# Shaping a minibinder for a thioredoxin domain-containing protein

The starting design is a 79-residue helical minibinder set against a thioredoxin domain-containing protein from Sphingomonadales.

Target: MRRVMAAALMLGLIDIGAAQAATKPVVGEMAPDFELTLIDGSKVSLAELKGQVVLLNFWATWCVPCRKELPTLDSYYGLQKKHGLKVFAITTEGSVPIAQLKQLFAAMHIPSAKRIKGPYGPLTGVPTNFVIDRAGRLRYAKSGAFELDDLNALLVPLLNEQPPA

Starting design: MKEKIEKIIEKEKKKYKEEGLNPDNSGTQEKFKKAREGAAVEIDDPEMQKFFLEFAEDTLEMHKKIMSQYKKAGILDDD

Predicted starting complex, target first:
């Protein structure tokens, strides 16, 4: 037992409260930890967002469906953030240099991240959205753009759930 | 699912009425649109300038759509 536990620690096989960062996101389970690096260099972790409904939006500047969905996400966030919605727009590699987009990011209600640390890749495509409920459970993980009716159907029930005790 | 959404919208309607709040008014959103358009003229890349101008217009249009849904649900009075 001691040798197995020591090997498990070295292999990261202990699941309780430990090295789960490599576990892929699974809908219905606790969302894997992440750390965002925002455009201004500040960092935001999943732990800091507990009690909020979190939407992670992965996009690229060349992605037409991504660009069409951003106004919907931004307007929805602007109206719903007071009810505990957090939305982060995460720019994937291959986008134009961040400096050229500074004015766009400043004009968005949604905070922009230039990097995510955590097992949320590789993506099958963009846009890809993950939605995490107030208790930290992953409730949605799919590629494809949201329309307003999709956001209402998904987010309104989650926003009405009570935060964990 | 449709029934759950309608119930949740009704709960939001009650919350807005009790707080005396009107979600962001259209005048504020017009100011945001104008600020975004002003910033777009400083973007050198024509493709990104076009994207930014479209973003400015589309966010205002989406805000109006959401507010229209609130009015139809009885959360807000007609303008």

Helix 3 supplies most of the interface. Its F51 and F55 meet a largely hydrophobic target patch including W59, L70, L104 and M108, while its M62 and I66 lie against target S75 and L148. Helix 2 reaches target Q103, A107 and H109.

All structures and outcomes here are computed predictions, not measurements.

## 1. F32M+I66M

Problem: What happens when flexible methionines enter helices 2 and 3?

Solution: The variant ranks worse than the start. Binder F32 rested on target H109, and I66 on target S75, L79 and L148. The variant cannot be placed reliably, so contacts cannot say which mutation matters.

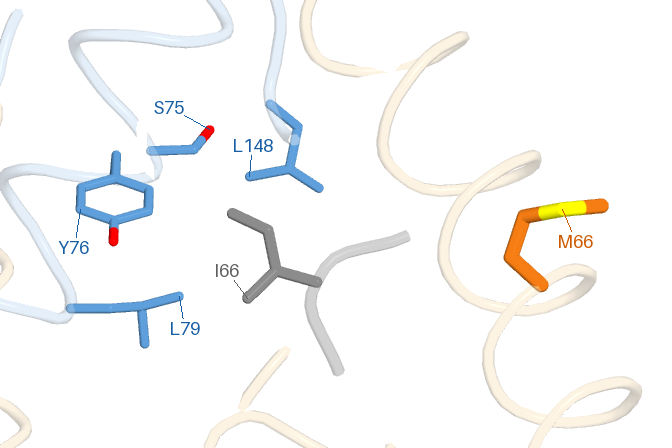
I66M, overlaid on the earlier pose near target S75, Y76, L79 and L148, with the old side chain gray, the new orange and target residues blue. Dashes in these pictures mark polar contacts in a single prediction; a bond that most other predictions lack is treated as absent in the text.

## 2. D58G

Problem: How does removing an acidic side chain from helix 3 play out?

Solution: Predicted binding is stronger, making this the current lead. Aspartate leaned on target P71, which glycine only grazes. Binder F55 gains target A107, while binder R36 loses its salt bridge to target D74. Removing a charge beside nonpolar proline plausibly lowers the cost of shedding water.

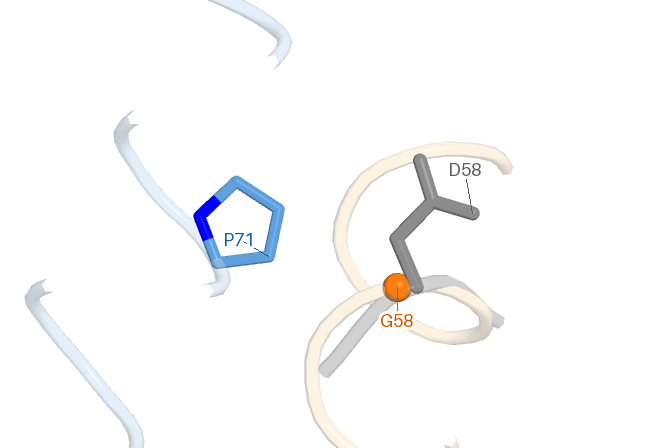
D58G beside target P71.

## 3. D24N+M67R

Problem: What follows from neutralizing a loop aspartate and adding arginine to helix 3?

Solution: The ranking is essentially unchanged, and neither mutation is kept. Binder N24 newly reaches target L79, which position 67 touches as either residue. Binder D78 also gains a salt bridge to target K82, so extra contacts need not bring a gain.

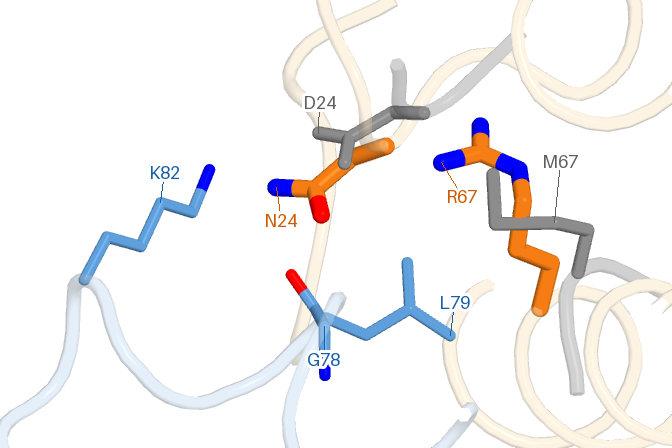
D24N+M67R near target G78, L79 and K82.

## 4. F55Y+I66V

Problem: How does helix 3 fare with an added hydroxyl and a shorter branched residue?

Solution: It falls far behind in the prediction, with no dependable pose. Binder F55 sat among target L70, P71, D74, L104, A107 and M108, mostly nonpolar surroundings that may suit a hydroxyl poorly. Valine may also underfill the space by target Y76 and L79.

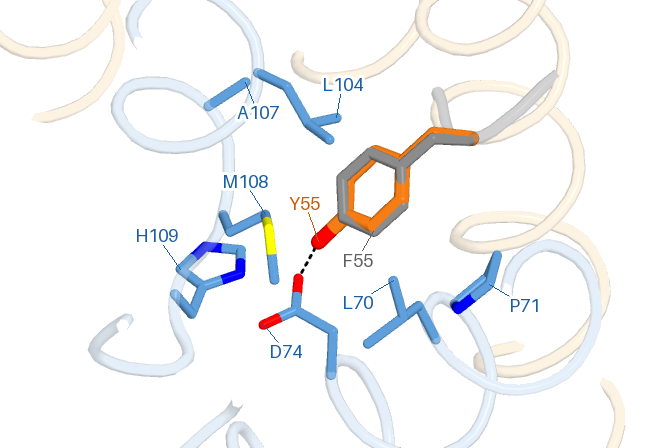
F55Y among target L70, P71, D74, L104, A107 and M108.

## 5. R36F+Q69V

Problem: What if two polar interface residues become hydrophobic?

Solution: Predicted binding is much weaker, and the placement is uncertain. R36 in helix 2 hydrogen-bonded to the backbone of target A107, and Q69 in helix 3 to target N152. Neither new side chain can make such bonds, a possible cause.

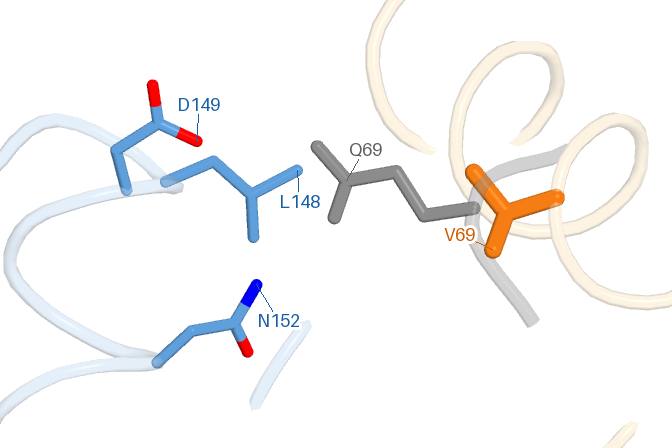
Q69V near target L148, D149 and N152.

## 6. I5V+T59A

Problem: What comes of trimming side chains in helices 1 and 3?

Solution: The variant ranks far better and becomes the current lead. Binder position 59 gives up contact with target P71 but keeps its backbone hydrogen bond to target S75. Previously unengaged position 5 skims target Q103, and binder M48 gains target Q100 and L104. Alanine may let helix 3 settle more comfortably, though its effect is not isolated.

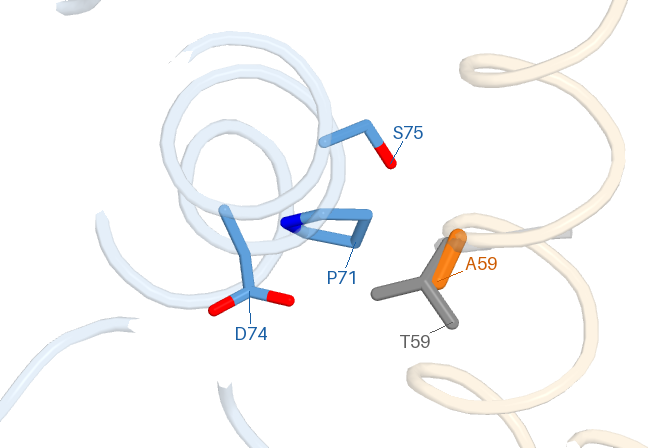
T59A near target P71, D74 and S75.

## 7. N25E+G58D

Problem: What do acidic residues do in a loop and at position 58?

Solution: Together they are predicted to weaken binding greatly. Binder position 25 has no lasting target contact either way, while D58 again presses on target P71. Given variant 2, the aspartate is the likelier cause.

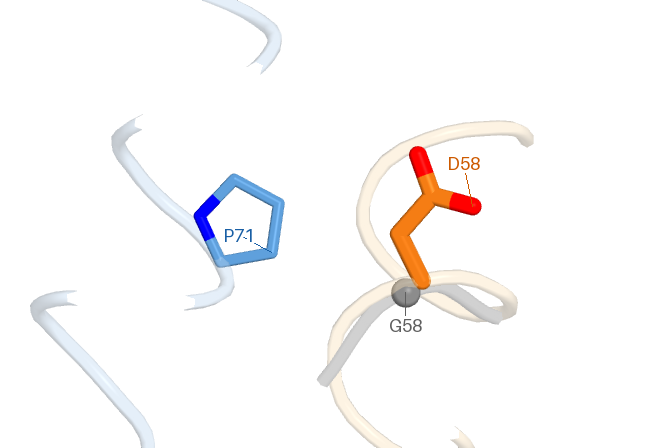
G58D beside target P71.

## 8. F32L+I66A

Problem: How do smaller hydrophobic residues serve at these helical positions?

Solution: The variant ranks worse. Binder position 32 loses a faint touch on target A107. Where I66 spanned target S75, Y76, L79 and L148, alanine reaches only L148, suggesting an underfilled patch.

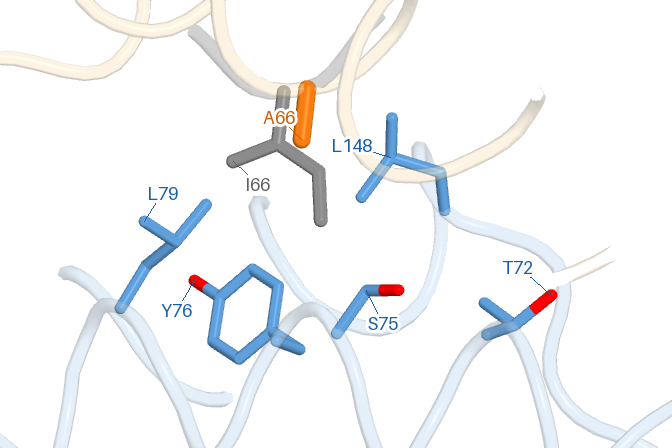
I66A near target T72, S75, Y76, L79 and L148.

## 9. F51W+A59W

Problem: What is the effect of two tryptophans in helix 3?

Solution: They are predicted to destabilize the complex severely, and no trustworthy pose emerges. Binder F51 already fitted against target W59, R67, L70 and L104, and the backbone of binder A59 lay close to target S75. Either site may lack room for a double ring.

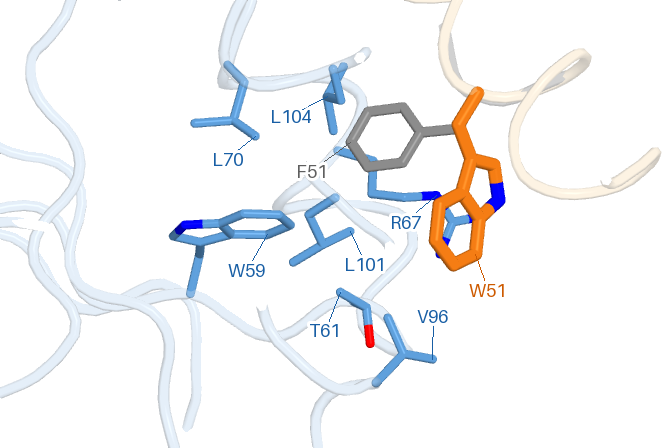
F51W among target W59, R67, L70, V96 and L104.

## 10. M67R

Problem: How does this helix 3 arginine behave on its own?

Solution: It comes out ahead in the prediction and is kept. Both residues lie against target L79, and binder V5 now rests on target Q103. Arginine's carbon stem may preserve packing while its charge faces water. The tie in variant 3 could reflect D24N or the earlier background.

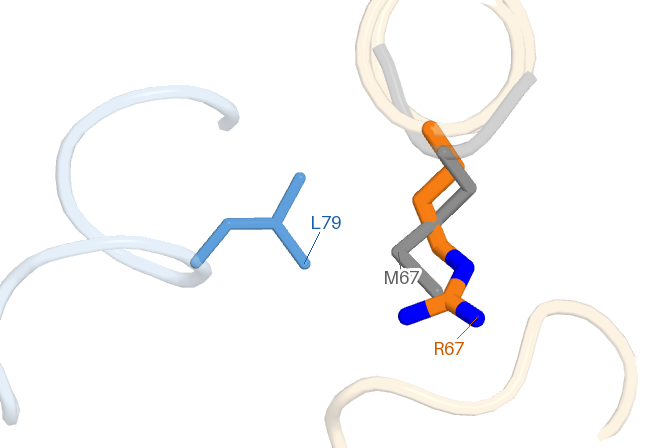
M67R beside target L79.

## 11. I43N+Y70Q

Problem: What happens with amides in the loop before helix 3 and near that helix's end?

Solution: Predicted binding is stronger, and both join the current lead. Binder I43 only brushed target Q103; asparagine settles against it and hydrogen-bonds to the backbone of target Q100. Position 70 stays marginal at target Q80. The binder shifts, bringing its K31 to target D74 and S75. The new loop bond may help, but neither mutation is tested alone.

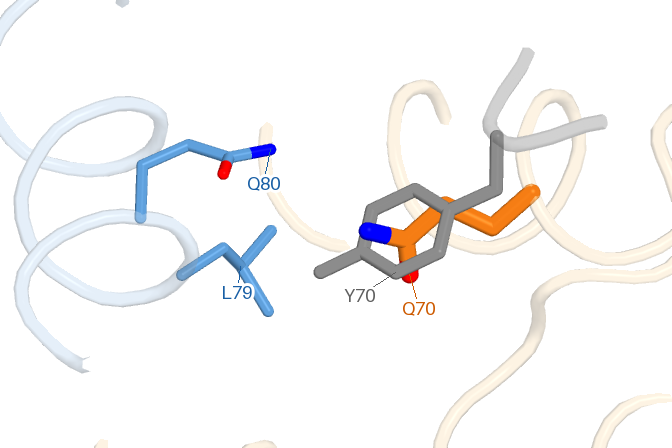
Y70Q near target L79 and Q80.

## 12. M62S+H63I

Problem: What if neighbors in helix 3 trade hydrophobic and polar character?

Solution: The variant ranks far worse. Binder M62 covered target T72, S75 and L148, whereas serine keeps only T72, adding a hydrogen bond. Position 63 moves from target L79 to S75 as the pose changes. The new bond probably cannot repay the lost hydrophobic packing.

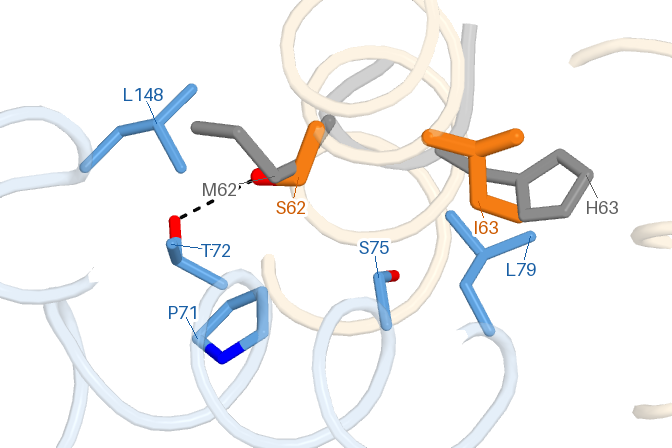
M62S+H63I near target P71, T72, S75, L79 and L148.

## 13. F55M

Problem: How does methionine compare with this aromatic residue in helix 3?

Solution: Predicted binding is far weaker, with no reliable placement. Binder F55 bridged the target helices carrying L70 and L104. Hydrophobicity alone seems insufficient; the broad, rigid ring probably matters.

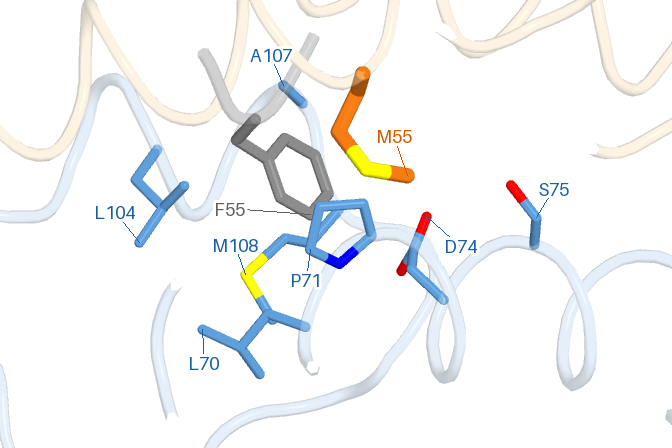
F55M, overlaid on the earlier pose among target L70, P71, D74, L104, A107 and M108.

## 14. V41Y

Problem: What does a large aromatic residue do in the loop after helix 2?

Solution: It puts the variant far behind in the prediction. Binder V41 nestled against target K102 and Q103, its backbone hydrogen-bonding to Q103. Tyrosine holds no lasting contact and the binder shifts, perhaps because the ring does not fit.

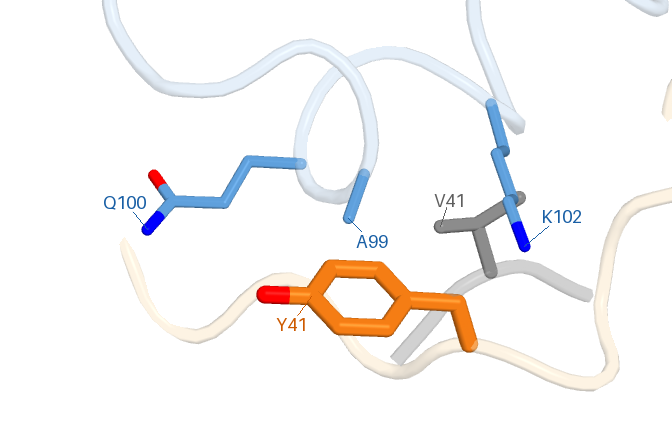
V41Y near target A99, Q100 and K102, with the old binder overlaid on the new pose.

## 15. V41T

Problem: And what about threonine, valine's polar look-alike?

Solution: This too ranks far worse. The binder moves, and its position 41 again loses target K102 and Q103. Since size hardly changes, the site appears to need a side chain both compact and nonpolar.

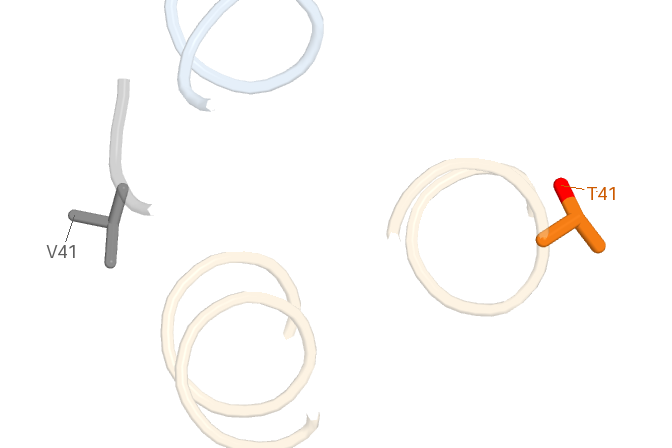
V41T, with the old binder overlaid on the new pose.

## 16. K31A+E42P

Problem: What results from alanine in helix 2 and proline in the following loop?

Solution: The pair is predicted to strengthen binding and is adopted. Binder K31 had a salt bridge to target D74 and hydrogen bonds to target S75 and H109; alanine merely grazes H109. Position 42 stays unengaged, while binder M48 gains target V96. These contacts hardly explain the gain, though proline may steady the loop.

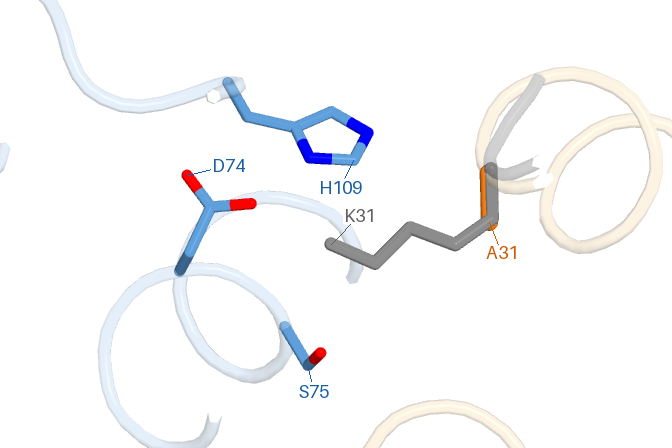
K31A near target D74, S75 and H109.

## 17. D45S+S68L

Problem: How do a loop serine and a helix 3 leucine affect the complex?

Solution: The prediction is about level, so the current lead stands. Before and after, binder position 45 only skims target Q100 and position 68 has no steady partner. Binder M48 gains target Q100 without evident benefit.

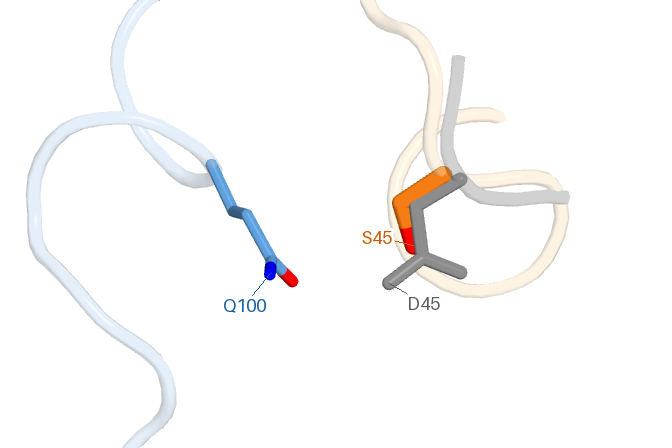
D45S beside target Q100.

## What this target wants

The best design is variant 16, carrying I5V+K31A+E42P+I43N+D58G+T59A+M67R+Y70Q. It ranks far better than the start, and its interface is confidently predicted.

Final design: MKEKVEKIIEKEKKKYKEEGLNPDNSGTQEAFKKAREGAAVPNDDPEMQKFFLEFAEGALEMHKKIRSQQKKAGILDDD

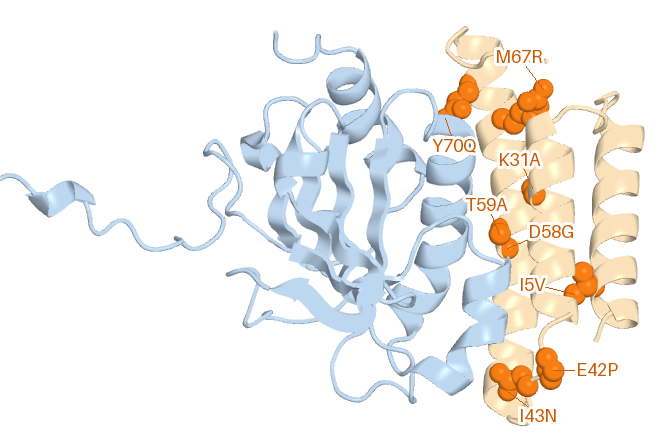
The final complex, with the target pale blue, the binder pale orange and side chains that differ from the start as orange spheres.

The predictions favor a hydrophobic face on binder helix 3. Phenylalanines at 51 and 55 cover the target patch around W59, L70, L104 and M108, while binder M62 and I66 fill the stretch from target P71 to L79 and L148. Between these anchors, small residues are favored: glycine at 58 and, less certainly, alanine at 59.

Around that face, they favor compact, nonpolar binder V41 against target K102 and Q103, and arginine at 67 over target L79. Polar binder residues supply modelled hydrogen bonds: K34 and N43 to the target backbone, Q69 to target N152, and Q70 to target Q80.

Single mutations argue against methionine at binder position 55, aspartate at 58, and tyrosine or threonine at 41. Paired mutations suggest also avoiding tyrosine at 55, tryptophan at 51 or 59, smaller residues at 62 or 66, and hydrophobic replacements at 36 or 69.